The target is the delta subunit of ATP synthase from Schwartzia succinivorans, possibly just one domain of it: MLNLQLANKYSRAIFLLAQEENKLDEYGKELKQLSADIDSFPELKTYLASPMIPVQAKKEVAAKAGAEEGLSPMVQNFFSLLVEKGRSELLDEIVSEYENFANEAQGIVVADVTTARDLNGSQTDRLSNKLAEITGKTIKLRPHLDPKIIGGVVVRMGDKRIDGSLTGKLQALQAELLAD

The starting design is a 70-residue minibinder: NSSSESERMIAFYRRVIAVVRRLLAEEDNEDAEEVAEILVEIKAKALENSGDLSPEVKERVRSLMERVFQ

Predicted starting complex, target first:
Amino acid sequence: MLNLQLANKYSRAIFLLAQEENKLDEYGKELKQLSADIDSFPELKTYLASPMIPVQAKKEVAAKAGAEEGLSPMVQNFFSLLVEKGRSELLDEIVSEYENFANEAQGIVVADVTTARDLNGSQTDRLSNKLAEITGKTIKLRPHLDPKIIGGVVVRMGDKRIDGSLTGKLQALQAELLAD
Amino acid sequence: NSSSESERMIAFYRRVIAVVRRLLAEEDNEDAEEVAEILVEIKAKALENSGDLSPEVKERVRSLMERVFQ
């Protein structure tokens, strides 16, 4: 999608700035907070997206919102730029892609775990530890519930980074989890 | 005091220029150029909204940032 490509470029830009300033966590938290707050205020979201509202008025509202949220100057200016360019609707995707870039830079692998039933704390810890063992990286589990799956547990780590040796280790882990 | 703060801000923006040039040197393609332009625009917006810098310092920083794209 064209919009996804544009969101990826904005995300990469703010990520590189955050990395250069050694503020990956700080800006990530602010971006996530901003996105969540805009999502919780549909009238603001509609206002910023409306072609009927002059850009200057949108920038003034964005400045007030950022000040009330306590955003750092960098994130405030990034948000102002999105509003000025008419791209505030990309913010959710930008935050998602920023997290992907930041995780990769910090050696964090996100593992999407789909189960028919919720994992308890012991199962979650065992899975996380095993994945960390086979990847050599810090694991962040992202649970998904799908009562319709037959196999019990499906684990996916990224869409493209698993090589052949890791594929075999992942399959063995999935088989082990099903035996429980 | 204001001169020292201006020098620190100019040095900060020079580091941003270095990041942009490194990106373009490592990824010689249209996607890298678009990311570099966005990065520069984010910093230009920060410069415009800074109340701590004189117009003269702002112009010096803007000129440095424009050299990124020749």
């Amino acid at each position: 999608m064209l919009n996804l490509q544009l969101a990826n470029k904005y995300s990469r830009a703010i990520f590189l700035l955050a990395q250069e300033e050694n503020k990956l966590d700080e800006y990530g938290k602010e971006l996530k907070q901003l996105s969540a707050d805009i999502d919780s205020f549909p009238e603001l979201k509609t206002y910023l997206a409306s072609p009927m509202i002059p850009v200057q008025a949108k920038k003034e509202v964005a400045a007030k919102a950022g000040a009330e949220e306590g955003l750092s100057p960098m994130v405030q200016n990034f948000f102002s730029l999105l509003v000025e360019k008419g791209r505030s609707e990309l913010l959710d995707e930008i935050v998602s892609e920023y997290e992907n870039f930041a995780n990769e830079a910090q050696g964090i692998v996100v593992a999407d775990v789909t189960t028919a039933r919720d994992l308890n704390g012991s199962q979650t810890d065992r899975l996380s530890n095993k994945l960390a063992e086979i990847t050599g990286k810090t694991i962040k589990l992202r649970p998904h519930l799908d009562p319709k799956i037959i196999g019990g547990v499906v684990v996916r780590m990224g869409d493209k980074r698993i090589d052949g040796s890791l594929t075999g280790k992942l399959q063995a882990l999935q088989a082990e989890l099903l035996a429980d | 005091n204001s001169s020292s703060e201006s020098e620190r801000m100019i040095a900060f923006y020079r580091r941003v220029i270095a990041v942009v040039r490194r990106l373009l040197a490592e990824e010689d393609n249209e996607d890298a150029e678009e990311v570099a332009e966005i990065l520069v625009e984010i910093k230009a917006k920060a410069l415009e909204n800074s109340g701590d810098l004189s117009p003269e310092v702002k112009e010096r920083v803007r000129s440095l940032m424009e050299r990124v794209f020749q």

The site is a helical surface where the target's Y10, A13, L16, L17, M74, F78 and L81 offer nonpolar contact, bordered by its polar K9, R12, E20, E21, N77, E84 and K85. The binder lays its second helix across this surface, with its first helix alongside. Every structure and outcome here comes from computation, with nothing measured in a laboratory.

Below, target residues are always marked as such, and all others belong to the binder.

## Round 1

What does L23M/A46K do to the starting design?

It comes out behind in the prediction. L23 only grazes target R12 and L16, and A46 grazes target N77. The mutant cannot be placed reliably on the target, so there are no new contacts to explain the loss. The starting design remains the running best.

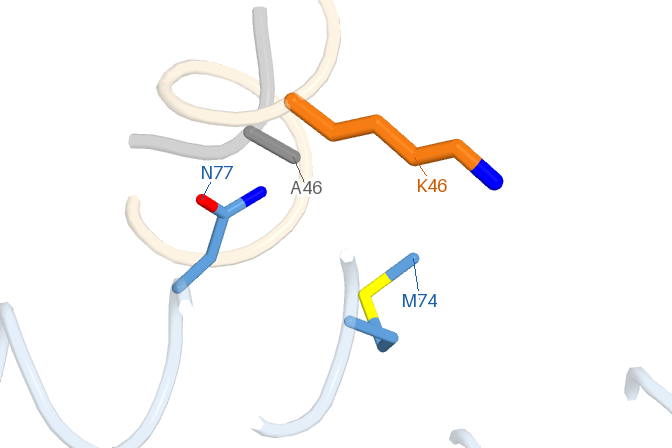
A46K with target M74 and N77, showing, as in every close-up, the old side chain in gray, the new in orange and the target in blue. Here and below, any dashes link polar atoms that lie close in one sampled model; the discussion ignores those that don't recur across predictions.

## Round 2

How does K45I/A46N fare on the second helix?

Predicted binding is stronger, and both mutations are carried forward. K45 forms a salt bridge with target E84 but sits near the like charge of target K59. I45 sheds both interactions, keeps contact with target N77 and reaches target L81, while N46 hydrogen-bonds to target N77. Although K43 loses touch with target M74, relief of repulsion and a closer fit may together explain the gain.

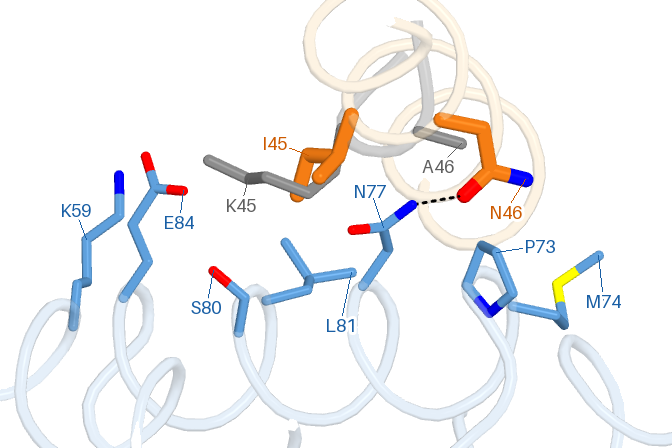
K45I/A46N among target K59, M74, N77, L81 and E84.

## Round 3

What about R14Q/V57T, in the first and third helices?

The pair comes out ahead in the prediction and joins the running best. Neither position has a lasting contact with the target before or after, so the interface does not explain the result.

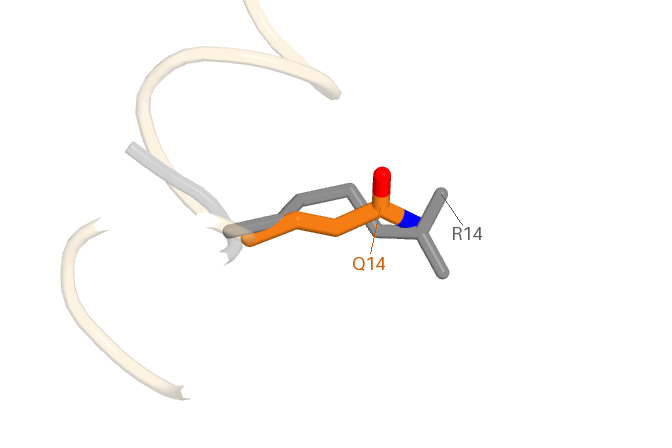
R14Q, with no target residue near enough to draw.

## Round 4

What follows from R22K/I45E?

Predicted binding is much weaker, and the pair is dropped. In the running best, R22 pairs with target E20, a salt bridge that K22 does not make. E45 gains a bridge to target K59 and a hydrogen bond to target S80, but gives up target L81 and lies near the negative target E84. With opposite charges flanking it, position 45 may be awkward for either sign, though R22K could share the blame.

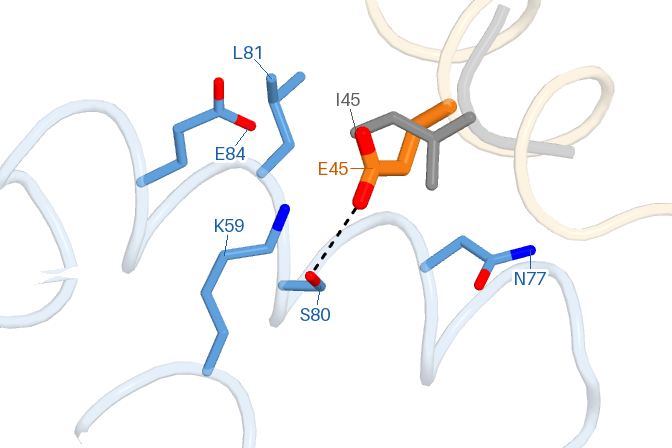
I45E among target K59, N77, S80, L81 and E84.

## Round 5

How does the binder take I42V/E48D?

It falls far behind in the prediction, and neither mutation is kept. I42 rests against target L17 and F78, while E48 has no regular partner on the target. Each side chain loses just one carbon, yet no dependable complex emerges, leaving the cause unclear.

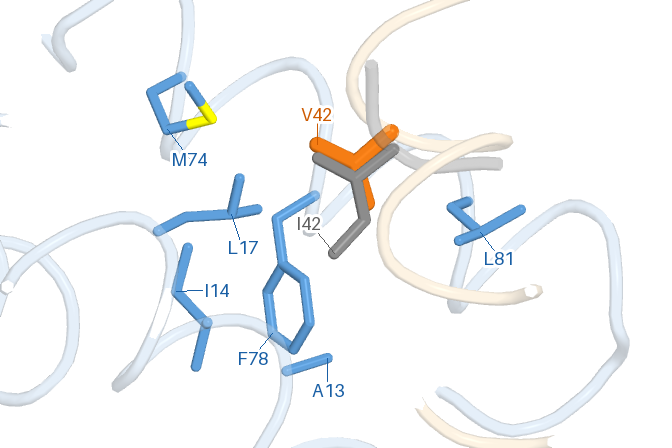
I42V with target A13, L17, M74, F78 and L81.

## Round 6

Where does V35A/I45R leave the design?

Predicted binding is far weaker, so the running best stands. V35 nestles against target K9, R12 and A13, and I45 against target N77 and L81. The mutant's position on the target is uncertain. Alanine may leave a gap, and arginine returns a positive charge to the vicinity of target K59, but the two effects cannot be separated.

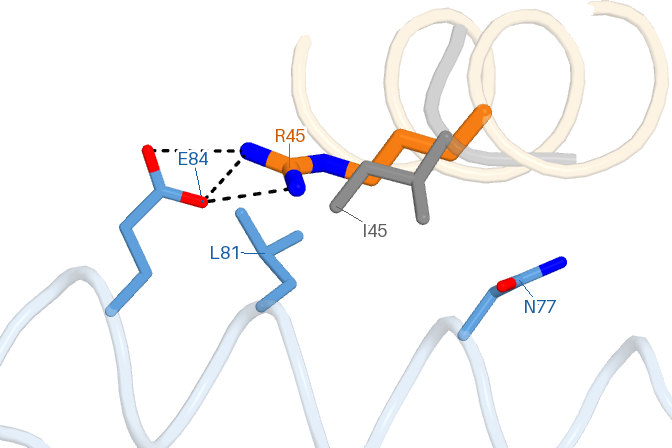
I45R with target N77, L81 and E84.

## Round 7

What happens with K43L/N46A?

This design comes out ahead in the prediction and becomes the running best. L43 touches target L17 as lysine does, but without a charge. A46 exchanges the hydrogen bond to target N77 for contact with target M74. The first helix also changes partners: F12, R15 and V16 engage target E21, E20 and L17 respectively, while R22 and L23 let go of target E20 and L16. A less polar surface plausibly suits this greasy patch.

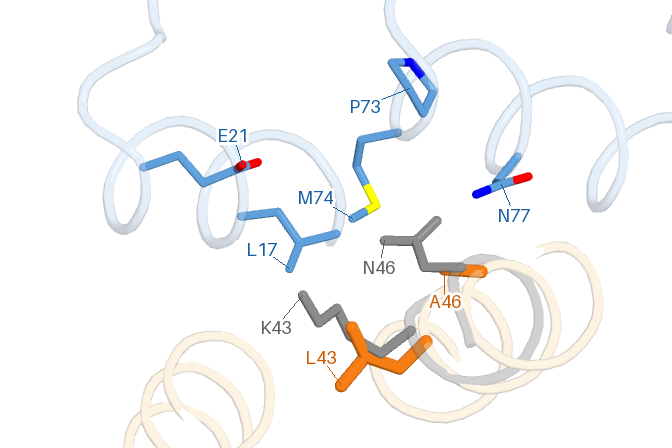
K43L/N46A with target L17, E21, M74 and N77.

## Round 8

What is the effect of E34Y/A46V?

Predicted binding is about the same, and the pair is not adopted. Y34 loses the salt bridge to target K9 but still lies against it, adding contact with target L6 and a hydrogen bond to target R87. V46 touches target N77 as well as target M74, and I42 reaches target L81. These additions may merely offset the lost bridge.

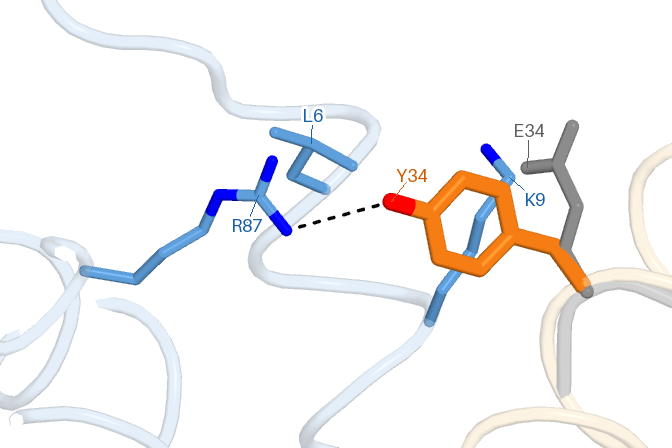
E34Y with target L6, K9 and R87.

## Round 9

How does F12L/E27Y compare with the running best?

It comes out far behind in the prediction and is discarded. L12 touches target E21 and M74 just as F12 does. In the loop, E27 has a salt bridge to target R12, whereas Y27 finds no stable partner. That is the visible loss, but it may not account for so large a drop.

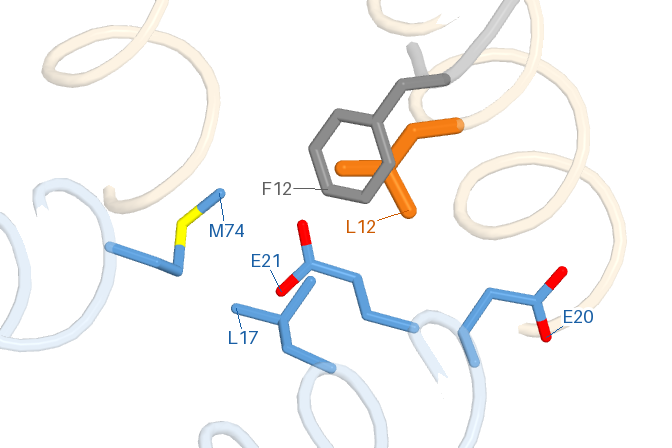
F12L with target L17, E20, E21 and M74.

## Round 10

And what of F12Y/I42V?

The prediction is level, leaving the running best in place. Y12 retains contact with target E21 and M74, and its hydroxyl adds a hydrogen bond to that glutamate. V42 holds target L17 but loses target F78. Valine can therefore be tolerated here, perhaps with help from the tyrosine.

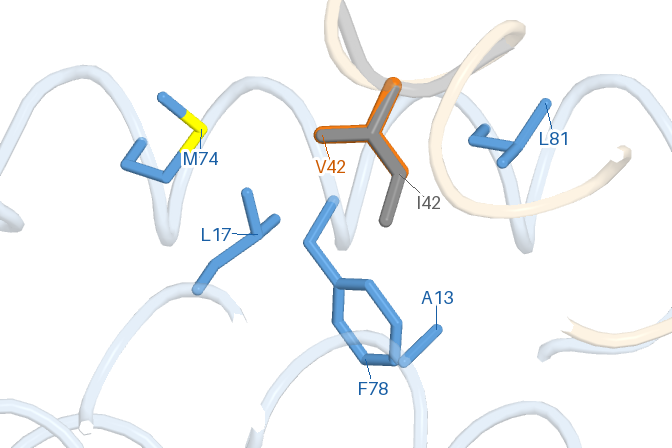
I42V with target A13, L17, M74, F78 and L81.

## Round 11

What comes of I45A/A46N?

Predicted binding hardly moves, and neither mutation is retained. A45 loses target L81 and only brushes target N77, while N46 keeps target M74 and hydrogen-bonds to target N77, possibly compensating. The bridge from E27 to target R12 also vanishes, which weakens it as an explanation for round 9.

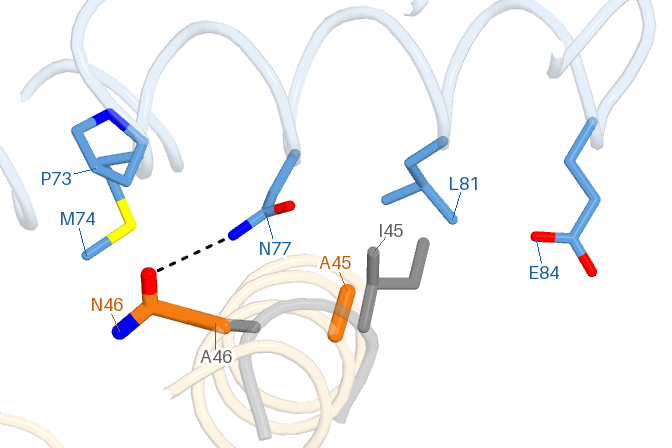
I45A/A46N with target M74, N77, L81 and E84.

## Round 12

How does F12R/I45H turn out?

It ties in the prediction, so the running best continues. R12 on the binder replaces ring contacts with a salt bridge to target E21. H45 keeps target N77 and L81, adds target S80, and hydrogen-bonds to target N77 and E84. Among other shifts, R15 and E27 lose their bridges to target E20 and R12. Histidine, usually neutral, fits the idea that position 45 accepts polarity more readily than charge.

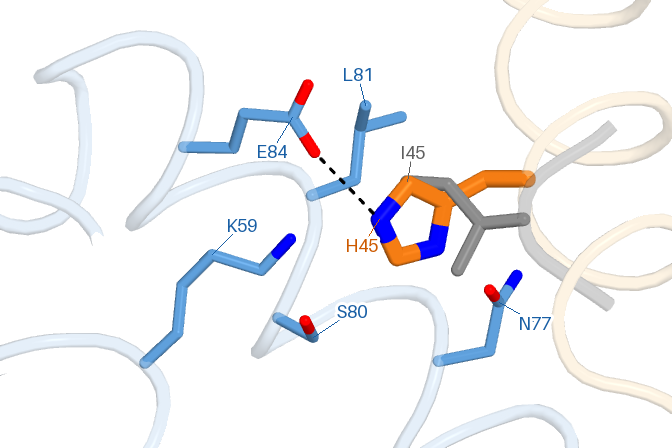
I45H among target K59, N77, S80, L81 and E84.

## Round 13

What does V35Q/I38W bring?

Predicted binding is much weaker, and both are set aside. V35 and I38 sit on neighboring helical turns against target K9 and A13, with I38 also meeting target Y10. The mutant yields no trustworthy placement. The small target A13 lets the helix approach closely, so a longer polar side chain or a bulky ring may not fit.

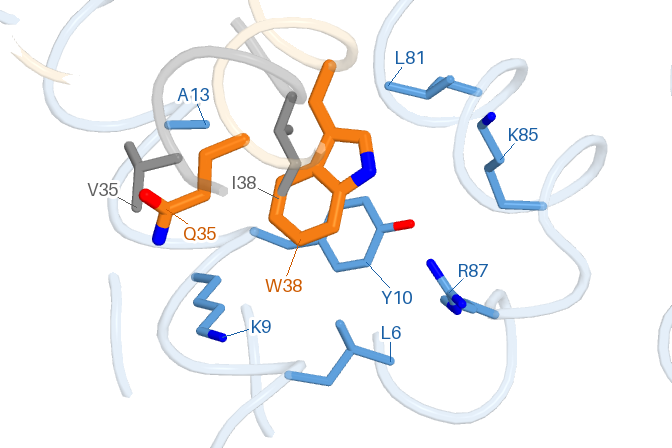
V35Q/I38W with target K9, Y10, A13 and L81.

## Round 14

How does the design respond to L39R/E41Q?

It comes out behind in the prediction, and the pair is left out. L39 covers target A13, L16 and L17, while R39 loses the last of these and bridges to target E20. Q41 still touches target L81 but lacks the charge to pair with target K85. R15 gains a bridge to target E21, yet F12, V16 and V19 each lose a contact. The new bridges apparently fail to repay these losses.

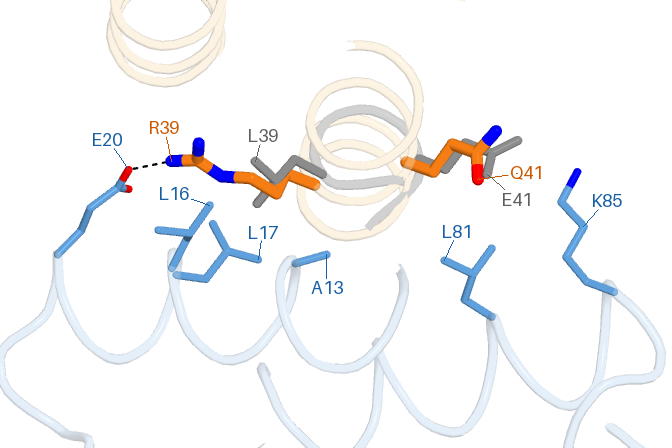
L39R/E41Q with target A13, L16, L17, E20, L81 and K85.

## Round 15

What is the result of L39A/I42V?

Predicted binding is weaker, so the running best is unchanged. A39 loses target L16 and only skims target A13 and L17, while V42 keeps target L17 and F78 and adds target N77. The thinner cover at position 39 is the likelier cause, though the mutations are not tested separately.

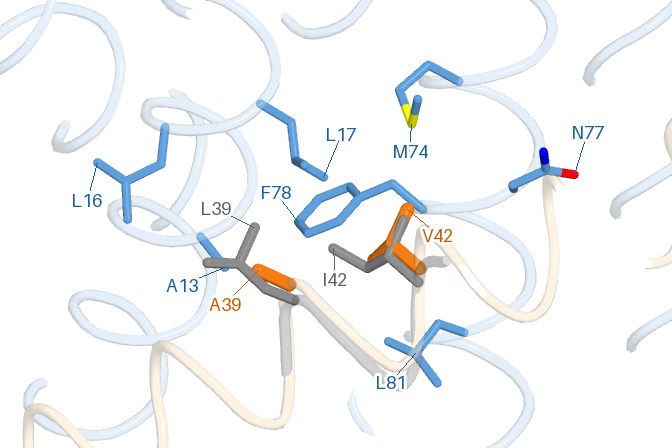
L39A/I42V with target A13, L16, L17, N77 and F78.

## Round 16

What about I10V/D28G, in the first helix and the loop after it?

The design comes out ahead in the prediction, and both mutations enter the running best. Neither position makes a sustained target contact in either form, and E27 loses its bridge to target R12. Glycine might ease the turn between helices, but the contacts offer no explanation.

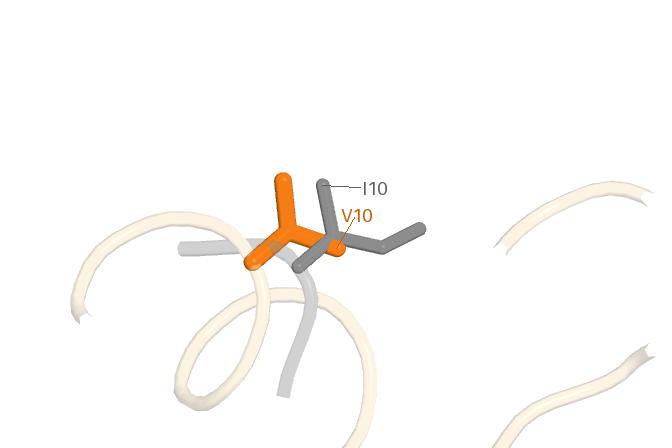
I10V, with no target residue close enough to show.

## Round 17

How does E41D/E48D perform?

Predicted binding is essentially unchanged, and the pair is passed over. D41 preserves both the contact with target L81 and the bridge to target K85, suggesting that a shorter acid suffices. Position 48 still has no regular target contact. I42V and E48D have now each appeared in a level design, so round 5 may reflect their combination or the different background.

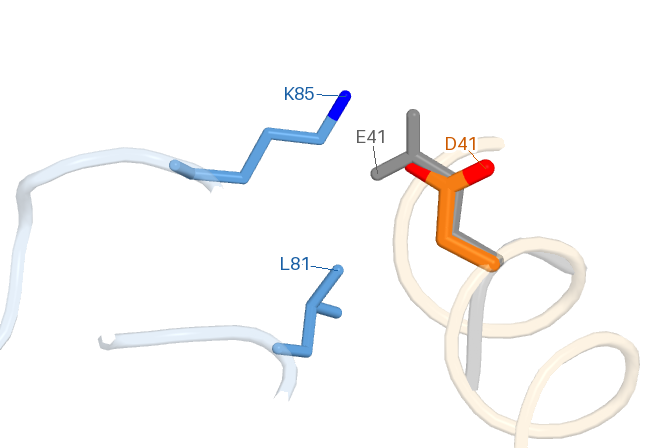
E41D with target L81 and K85.

## Round 18

What does E5R/S6A do near the binder's N-terminus?

It draws level in the prediction and is not kept. Neither position holds a target contact before or after, consistent with the lack of effect.

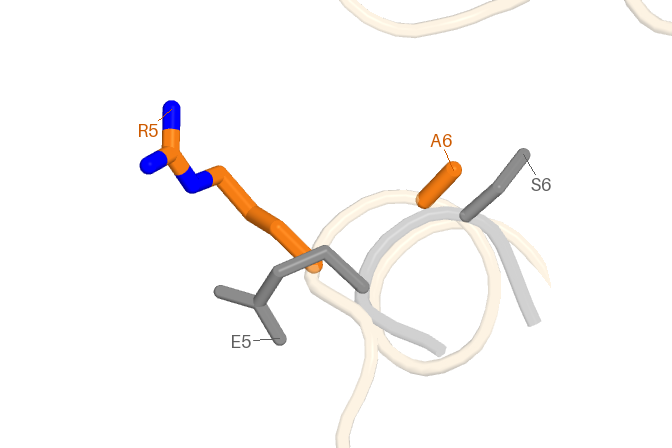
E5R/S6A, with no target residue within drawing range.

## What the target wants

The best design overall comes from round 16 and carries I10V/R14Q/D28G/K43L/K45I/V57T: NSSSESERMVAFYQRVIAVVRRLLAEEGNEDAEEVAEILVEILAIALENSGDLSPETKERVRSLMERVFQ

Its predicted binding is far stronger than that of the starting design, and its interface is modelled with confidence.

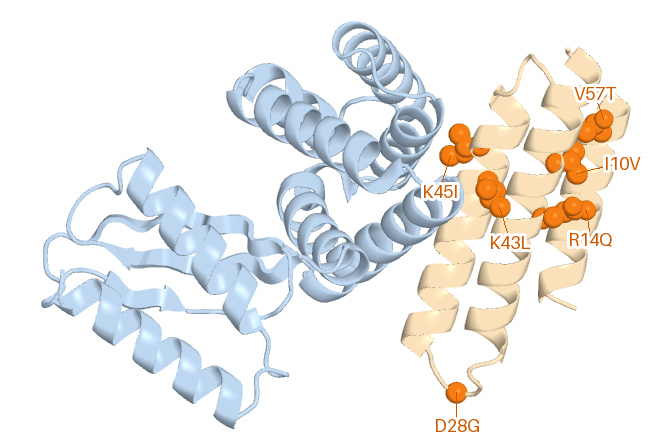
The final complex, with the target in pale blue, the binder in pale orange and side chains that differ from the start as orange spheres.

The predictions favor a stripe of medium-sized nonpolar side chains on the second helix: V35, I38, L39 and I42, set against target K9, Y10, A13, L17 and F78. Beyond it, they favor an uncharged residue at 45 beside target N77 and L81, and a small neutral one at 46 near target M74. On the first helix, V16 and V19 meet target L17 and E20, and position 12 accepts an aromatic ring or arginine beside target E21.

Complementary polar groups line the rim: D31 and E34 for target K9, an acid at 41 for target K85, R15 for target E20 and N49 for target N77. Adding further polar contacts does not reliably improve predicted binding.

The predictions argue against charge at 45, lysine at 46, shrinking or charging 39, and shrinking 35 or enlarging it together with 38. Because every round pairs two mutations, these preferences for individual positions remain inferences.